Target, a YtkA-like domain-containing protein from an Acidobacteriaceae bacterium: MKALALLLCAAGILIFQEREGNFVIRFEPKAVLQANAPIPFQITVQDALQKPLIQATVSLQIETADHKDVRVYKAPAIGDGTYMAKPVFPVSGEWNVYVEVHRGGAMTGRTMQFNIPESAAP

Starting minibinder: MDGAELIESRLVRIGGRDYILELYLIQDQDGEDWVYIRLYPADAPEPSDDSIVYSRAVYLEDADRVVRELLAQ

Predicted structure:
């Protein structure tokens, strides 16, 4: 235990904390917002030098404004610093959409709000 | 919390103030497990937009680390 603790203090404790990545995150829906359908969100990520951030781990979280429903999605890469998630909003209303980007022990997150209109019944 | 299983709720102390830490098990679109972590002051009767100081889902394997980072503030 002491040898492991010394190793962690000397080399490994840095691994327990992610640092701010200062990534630039932009995201928008690419389809009409509606409940109970997959809505593609295109996520574009750049580093602080405005270069596309490739090979990042990207996730998208949706949460109702009253904090009673939360869903999480992976956003796989679709090329050149662009990622795509397809959340399903189970109910209409106001939702917080949070995108989080991780790369190389650094992370950045960004939240935007979206209103999901009541879907027209057939 | 609809569709989420509460797996832990406990009182924690951060910077001289008491909080409620809640962990919920949720799954992504591929069925992989995540932990939704929620933190709000213990003197609030329930979580709200004005009281919640953390509300993020993390991978299951990262949950203990993220909780430790929150508690170290």
């Amino acid at each position: 235990m002491k040898a492991l603790a010394l190793l962690l203090c000397a080399a490994g404790i840095l691994i327990f904390q992610e640092r701010e990545g200062n990534f630039v995150i932009r995201f928008e829906p690419k389809a009409v917002l509606q409940a109970n359908a997959p809505i593609p969100f295109q996520i574009t990520v750049q580093d602080a030098l405005q270069k596309p951030l490739i090979q990042a781990t990207v996730s998208l979280q949706i949460e109702t404004a009253d904090h009673k429903d939360v869903r999480v999605y992976k956003a796989p890469a679709i090329g050149d610093g662009t990622y795509m998630a397809k959340p399903v909003f189970p109910v209409s209303g106001e939702w917080n959409v949070y995108v989080e980007v991780h790369r190389g022990g650094a992370m950045t997150g960004r939240t935007m709000q979206f209103n999901i209109p009541e879907s027209a019944a057939p | 919390m609809d569709g989420a299983e509460l797996i832990e709720s406990r009182l924690v102390r951060i910077g001289g103030r008491d909080y409620i830490l809640e962990l919920y098990l949720i799954q992504d679109q591929d069925g992989e497990d995540w932990v939704y972590i929620r933190l709000y002051p213990a003197d609030a009767p329930e979580p709200s937009d004005d009281s919640i100081v953390y509300s993020r889902a993390v991978y299951l394997e990262d949950a203990d680390r993220v909780v430790r980072e929150l508690l170290a503030q």

The site spans target strand residues S59, Q61, E63, D69 to K74, Y98, E100, H102 and M107, and the loop from A65 to K68. Every structure and outcome here is a computer prediction, untested by experiment. Each trial mutates the parent, the best design so far. Residues belong to the binder unless marked as the target's.

## Trial 1

Problem: What do Q29→S in a loop, W34→M in strand 3 and R68→E in the helix do?

Solution: Predicted binding is reduced. S29 swaps a hydrogen bond to the target K74 backbone for one to target V72. M34 keeps the larger tryptophan's contact with target V72 but loses target S59. Position 68 has no lasting contact either way. New salt bridges from R56 apparently fail to compensate.

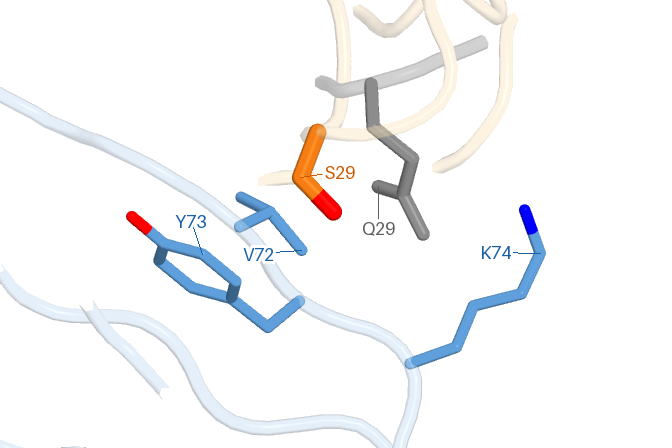
Q29→S beside target V72, Y73 and K74, with the old side chain gray, the new orange and the target blue. Each close-up shows one of several predicted models, with close polar atoms joined by dashes; the discussion ignores those that don't recur across predictions.

## Trial 2

Problem: How does the parent take Q27→L in strand 2, E32→D in strand 3 and D49→E in a loop?

Solution: Predicted binding is sharply reduced, and no reliable pose emerges. In the parent, Q27 grazes target V72, E32 pairs with target K74, and D49 hydrogen-bonds to target H67. Both acids change reach, but the cause is unresolved.

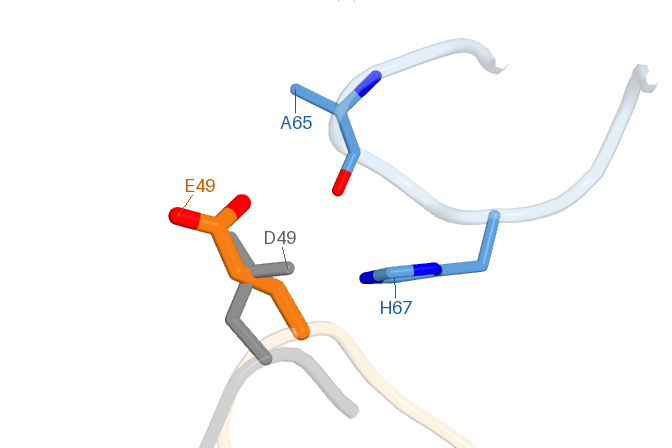
D49→E overlaid on the parent's pose, near target A65 and H67.

## Trial 3

Problem: What follows from the loop mutations M1→L, D49→A and I52→V?

Solution: Predicted binding is improved, and this becomes the parent. Branched L1 adds target D69 to methionine's contacts with target K68 and V70. A49 gives up the hydrogen bond to target H67, suggesting it is dispensable, while the smaller V52 still rests on that histidine. R56 gains a salt bridge to target E100, and D2 loses its backbone bond to target K68.

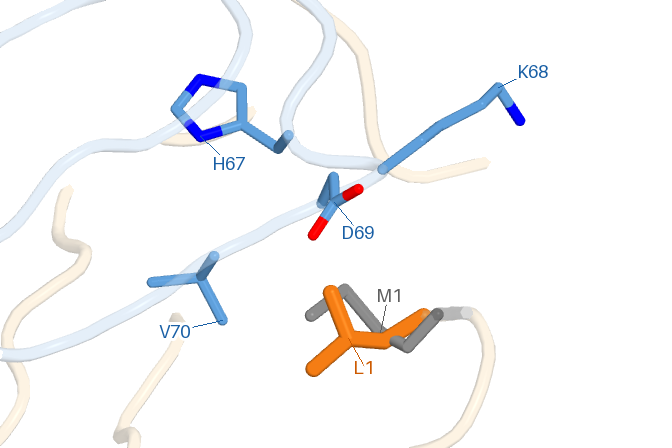
M1→L beside target K68, D69 and V70.

## Trial 4

Problem: What about Q27→K in strand 2, with Q29→D and A49→F in loops?

Solution: Predicted binding is greatly reduced, leaving the pose uncertain. Q27 and A49 only brush the target, whereas Q29 lies against target Y73 and bonds to the target K74 backbone. Aspartate lacks glutamine's reach and side-chain hydrogen donor, and phenylalanine may crowd the target loop.

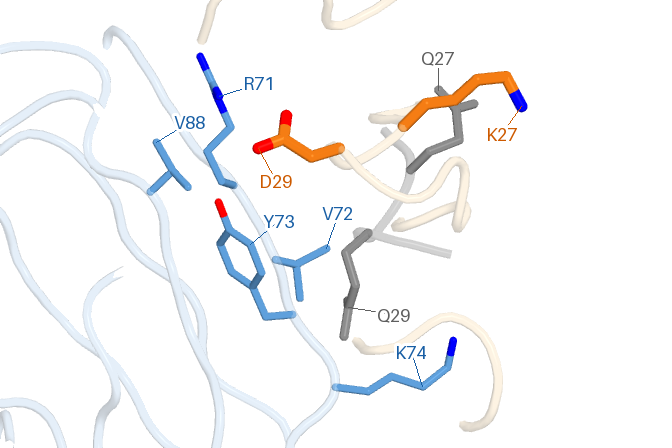
Q29→D and Q27→K overlaid on the parent's pose, near target R71 to K74.

## Trial 5

Problem: How do D2→N in a loop, R56→V in strand 4 and E69→F in the helix fare?

Solution: The result is a large reduction in predicted binding. V56 touches target Y98 but cannot replace arginine's salt bridge to target E100, and F69 loses glutamate's contact with target Q17. Position 2 still only skims target K68. The lost charge pair is a plausible cause.

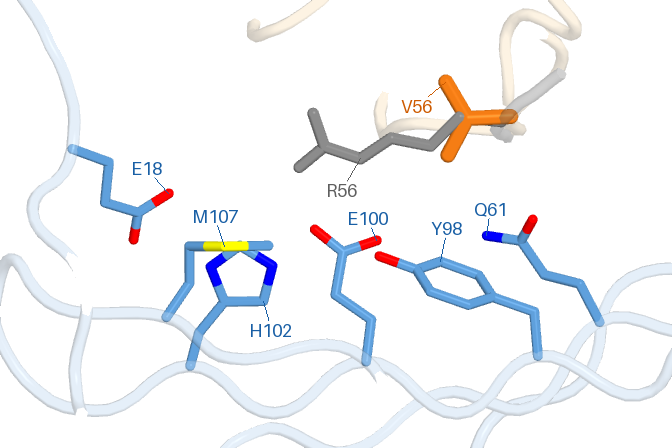
R56→V near target Y98 and E100.

## Trial 6

Problem: What comes of D28→Q in strand 2, E32→R in strand 3 and V52→L in a loop?

Solution: Predicted binding is heavily reduced, with no dependable pose. D28 and E32 both form salt bridges with target K74 in the parent, so neutralizing one and reversing the other probably makes that lysine unwelcome. L52 also adds bulk where valine meets target H67.

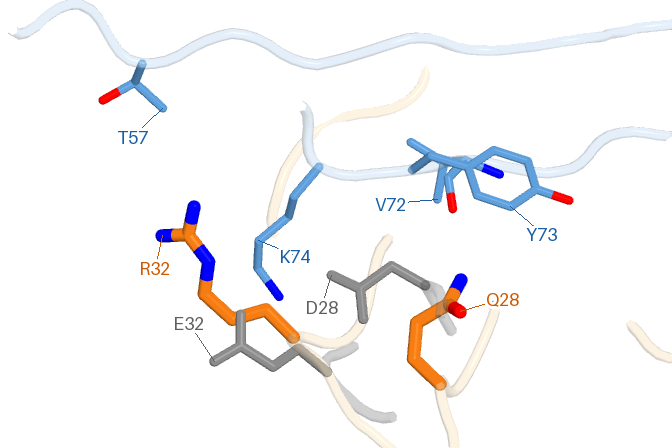
D28→Q and E32→R overlaid on the parent's pose, near target V72 and K74.

## Trial 7

Problem: What happens with L1→Q and Q29→E in loops, plus I26→Y in strand 2?

Solution: Predicted binding is much reduced, and the binder's placement is unclear. The parent's L1 and I26 cover target V70 and V72, nonpolar surfaces that may suit polar glutamine and bulky tyrosine poorly. E29 also lacks glutamine's amide for bonding to the target K74 backbone.

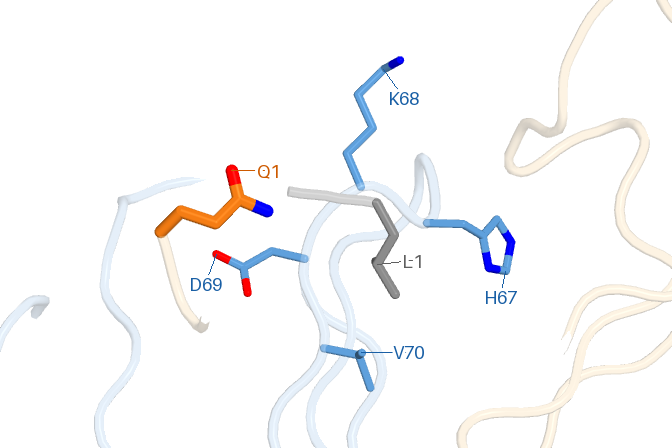
L1→Q overlaid on the parent's pose, near target K68 to V70.

## Trial 8

Problem: What is the effect of L1→M at the N-terminus, D28→W in strand 2 and Y36→F in strand 3?

Solution: A steep reduction in predicted binding follows, without a trustworthy pose. M1 restores the starting residue beside target V70. The likelier culprits are W28, which cannot form a salt bridge with target K74, and F36, which lacks the hydroxyl that bonds to target E63.

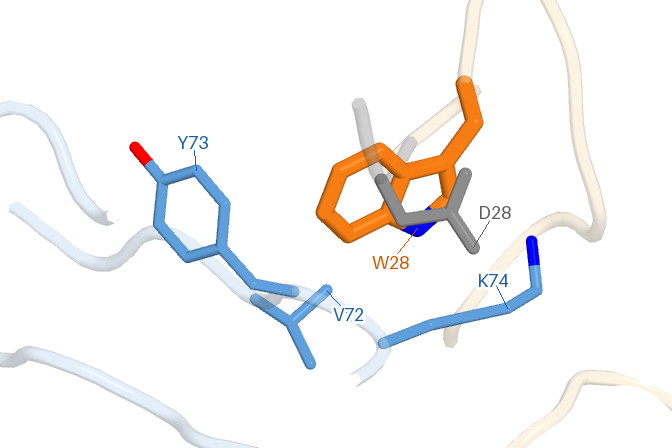
D28→W overlaid on the parent's pose, near target V72 to K74.

## Trial 9

Problem: Where do Q27→D in strand 2 and E69→Q in the helix lead?

Solution: Predicted binding is strongly reduced, and no pose is convincing. Q27 hardly reaches target V72, and E69 rests against target Q17. Both mutations make a change in charge, but these modest contacts do not explain the loss.

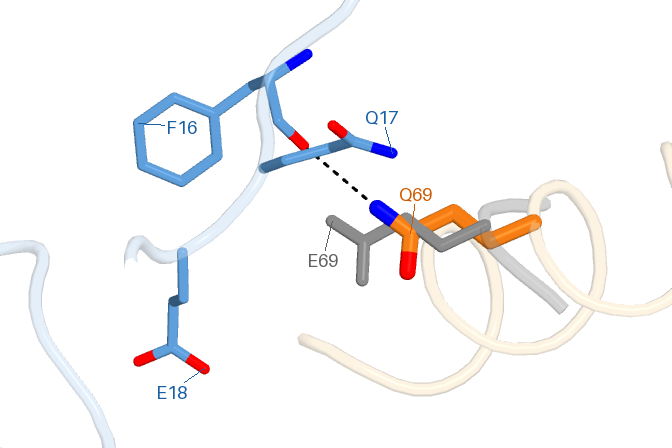
E69→Q near target F16, Q17 and E18.

## Trial 10

Problem: How do D2→N in a loop, E32→D in strand 3 and L71→E in the helix work together?

Solution: Predicted binding is improved, so all three carry forward. N2 restores the backbone hydrogen bond to target K68. The shorter D32 keeps the salt bridge to target K74 and now also packs against it. Position 71 makes no stable contact before or after. D2→N and E32→D each appeared in an earlier losing trial, so context evidently matters.

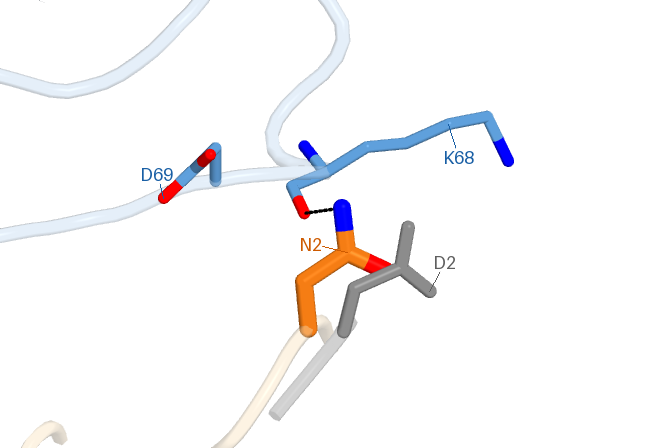
D2→N beside target K68 and D69.

## Trial 11

Problem: What results from L23→F in strand 2, with Q29→D and V52→T in loops?

Solution: Predicted binding is greatly reduced, and the pose moves. D29 stays against target Y73 but loses the bond to the target K74 backbone, which may matter most. D28 stops packing against that lysine. T52 retains contact with target H67, and position 23 remains off the interface.

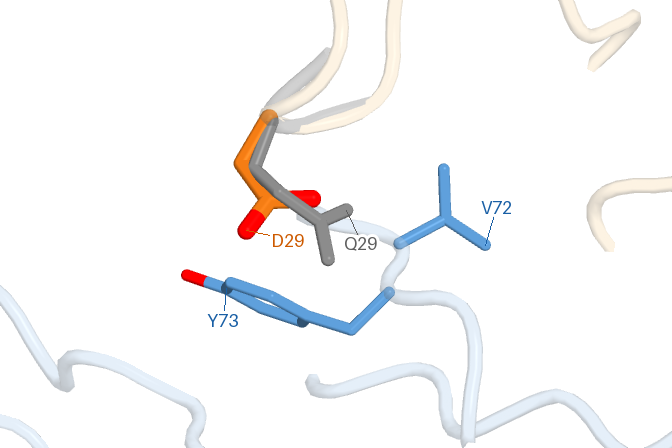
Q29→D near target V72 and Y73, with the parent overlaid on the variant's pose.

## Trial 12

Problem: What do the loop mutations Q29→I and D30→E do alongside D32→Y in strand 3?

Solution: They leave predicted binding sharply reduced. I29 loses glutamine's contacts, E30 scarcely meets target K74, and Y32 leans on it without a charge. Even unmutated D28 lets go, so the lysine's salt bridges vanish, a likely reason for the drop.

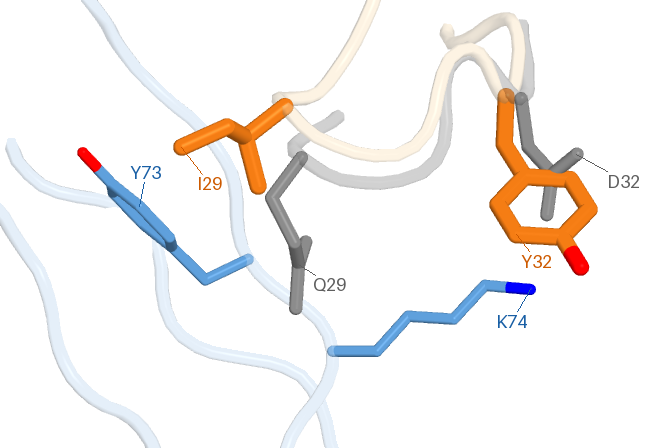
Q29→I and D32→Y near target Y73 and K74, with the parent overlaid on the variant's pose.

## Trial 13

Problem: What about Q27→E in strand 2, A49→L in a loop and A57→G in strand 4?

Solution: Predicted binding is heavily reduced, and the pose is undetermined. A57 bonds through its backbone to target Q61 and touches target V72; glycine removes the methyl group and may loosen the strand. The other mutations add charge or bulk where the parent makes only glancing contact.

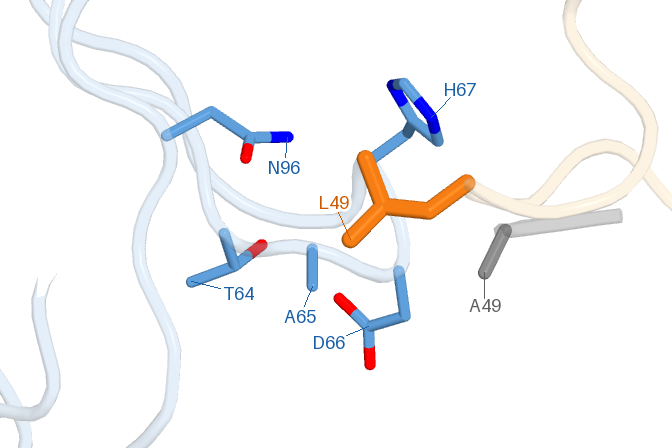
A49→L overlaid on the parent's pose, near target A65 to H67.

## Trial 14

Problem: How does the parent respond to D28→T in strand 2, with Q29→N and P47→N in loops?

Solution: The reduction in predicted binding is large. Uncharged T28 loses target K74 and only grazes target V72, and D30 loses its salt bridge too. N29 makes no lasting contact, suggesting that an amide needs glutamine's length here. N47 drops a faint contact with target D66.

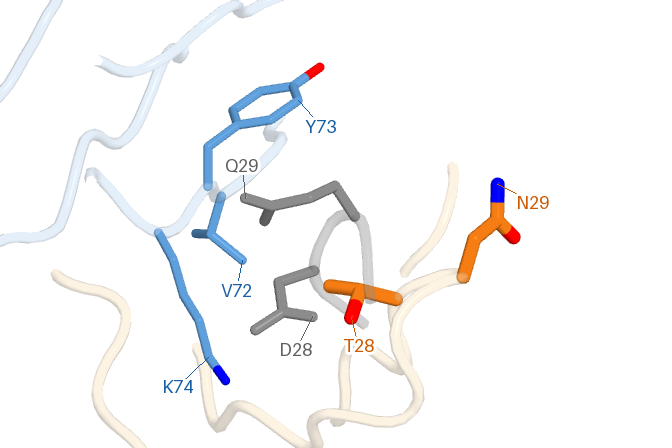
D28→T and Q29→N near target V72 to K74.

## Trial 15

Problem: What follows from I26→V in strand 2, Q29→M in a loop and A57→P in strand 4?

Solution: Predicted binding is much reduced, with no credible pose. V26 offers target V72 less surface, and M29 lacks the amide that bonds to the target K74 backbone. Proline has no backbone NH and may disrupt the strand where A57 bonds to target Q61.

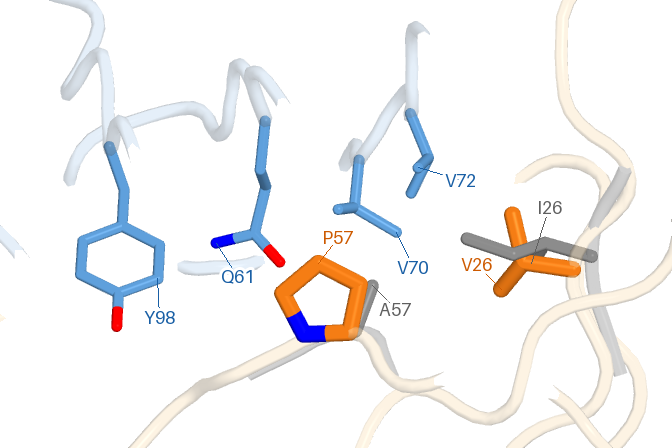
A57→P and I26→V near target Q61, V70 and V72.

## Trial 16

Problem: What does the loop mutation Q29→M do with S55→R and Y59→W in strand 4?

Solution: Predicted binding is strongly reduced, and the binder finds no settled position. Small S55 hydrogen-bonds to target Q61 and E63, where arginine may not fit. M29 again removes the amide, while W59 enlarges a residue that only brushes target T57 and K74.

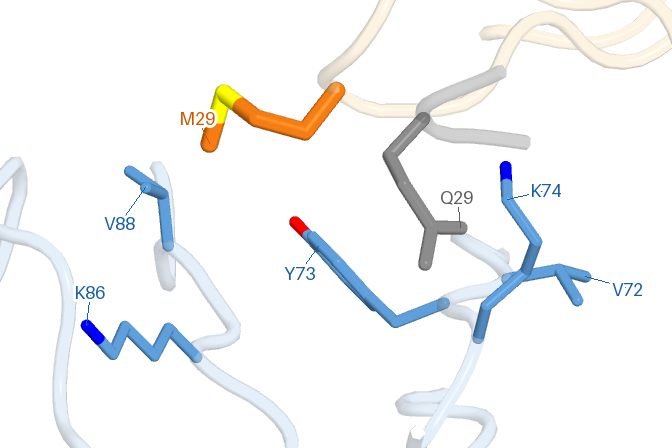
Q29→M near target V72 to K74.

## Trial 17

Problem: What comes of I26→L in strand 2 and Y59→P in strand 4?

Solution: Predicted binding is improved, making this the parent. Isoleucine meets only target V72, whereas leucine, branching farther from the backbone, spans target V70, R71 and V72. N2 adds packing against target D69 and backbone bonds to target V70 and R71. P59 sheds tyrosine's faint contacts. A closer fit along this target strand may explain the gain, though neither mutation is tried alone.

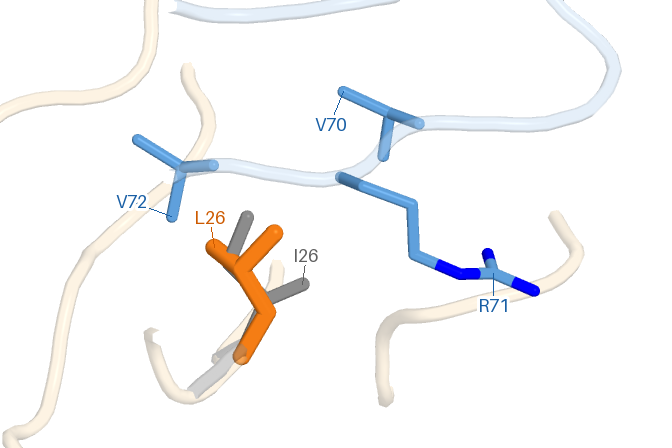
I26→L beside target V70, R71 and V72.

## Trial 18

Problem: How do D28→V in strand 2, Q29→E in a loop and Y36→R in strand 3 fare?

Solution: Predicted binding is steeply reduced, and the pose is unreliable. The mutations remove an acid and an amide that hold target K74. Arginine could in principle pair with target E63, but it lacks the ring that Y36 lays against target V70.

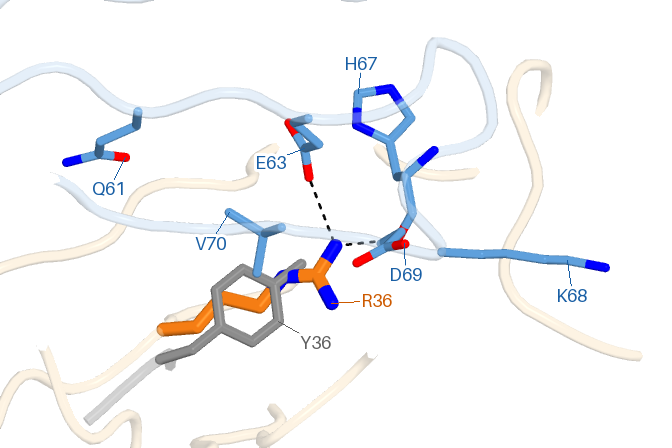
Y36→R near target E63 and V70.

## Trial 19

Problem: What happens with N2→D in a loop, Q27→K in strand 2 and L60→A in the helix?

Solution: Predicted binding is essentially unchanged, and the parent stays. D2 keeps only the backbone bond to target K68, and L26 loses target R71, so the lost contacts may be dispensable. K27 skims target V72 as glutamine does, and position 60 stays off the interface.

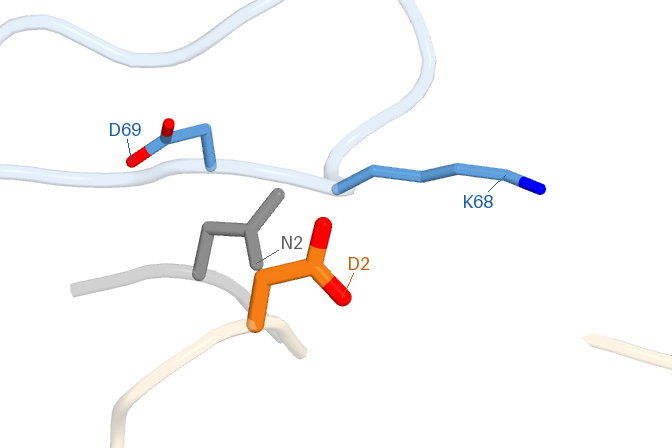
N2→D beside target K68 and D69.

## What the target wants

The best design comes from trial 17, with predicted binding greatly improved over the start: LNGAELIESRLVRIGGRDYILELYLLQDQDGDDWVYIRLYPADAPEPSADSVVYSRAVPLEDADRVVRELEAQ

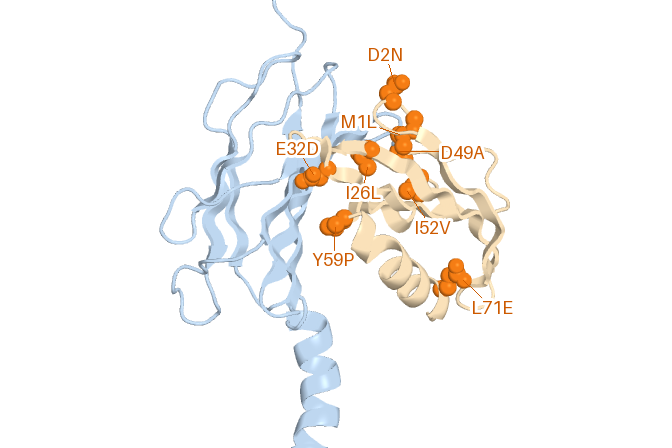
The final complex, target pale blue and binder pale orange, with side chains that differ from the start as orange spheres.

Because mutations come in groups, individual preferences are inferences. The predictions favor surrounding target K74 with aspartates at 28, 30 and 32, while Q29 bonds to its backbone. They also favor nonpolar cover for target V70 and V72, supplied by L1, L26, W34, Y36 and A57.

Around that core, the favored design uses Y36 and small S55 to hydrogen-bond to target E63, the backbones of S55 and A57 to reach target Q61, and positive R56 to pair with target E100. R38 and V52 hold target H67, and the N2 backbone follows the neighboring target strand.

The predictions argue against stripping acids from around target K74, replacing Q29 or Y36, removing the charge at 56, adding bulk at 49 or 55, and placing glycine or proline at 57.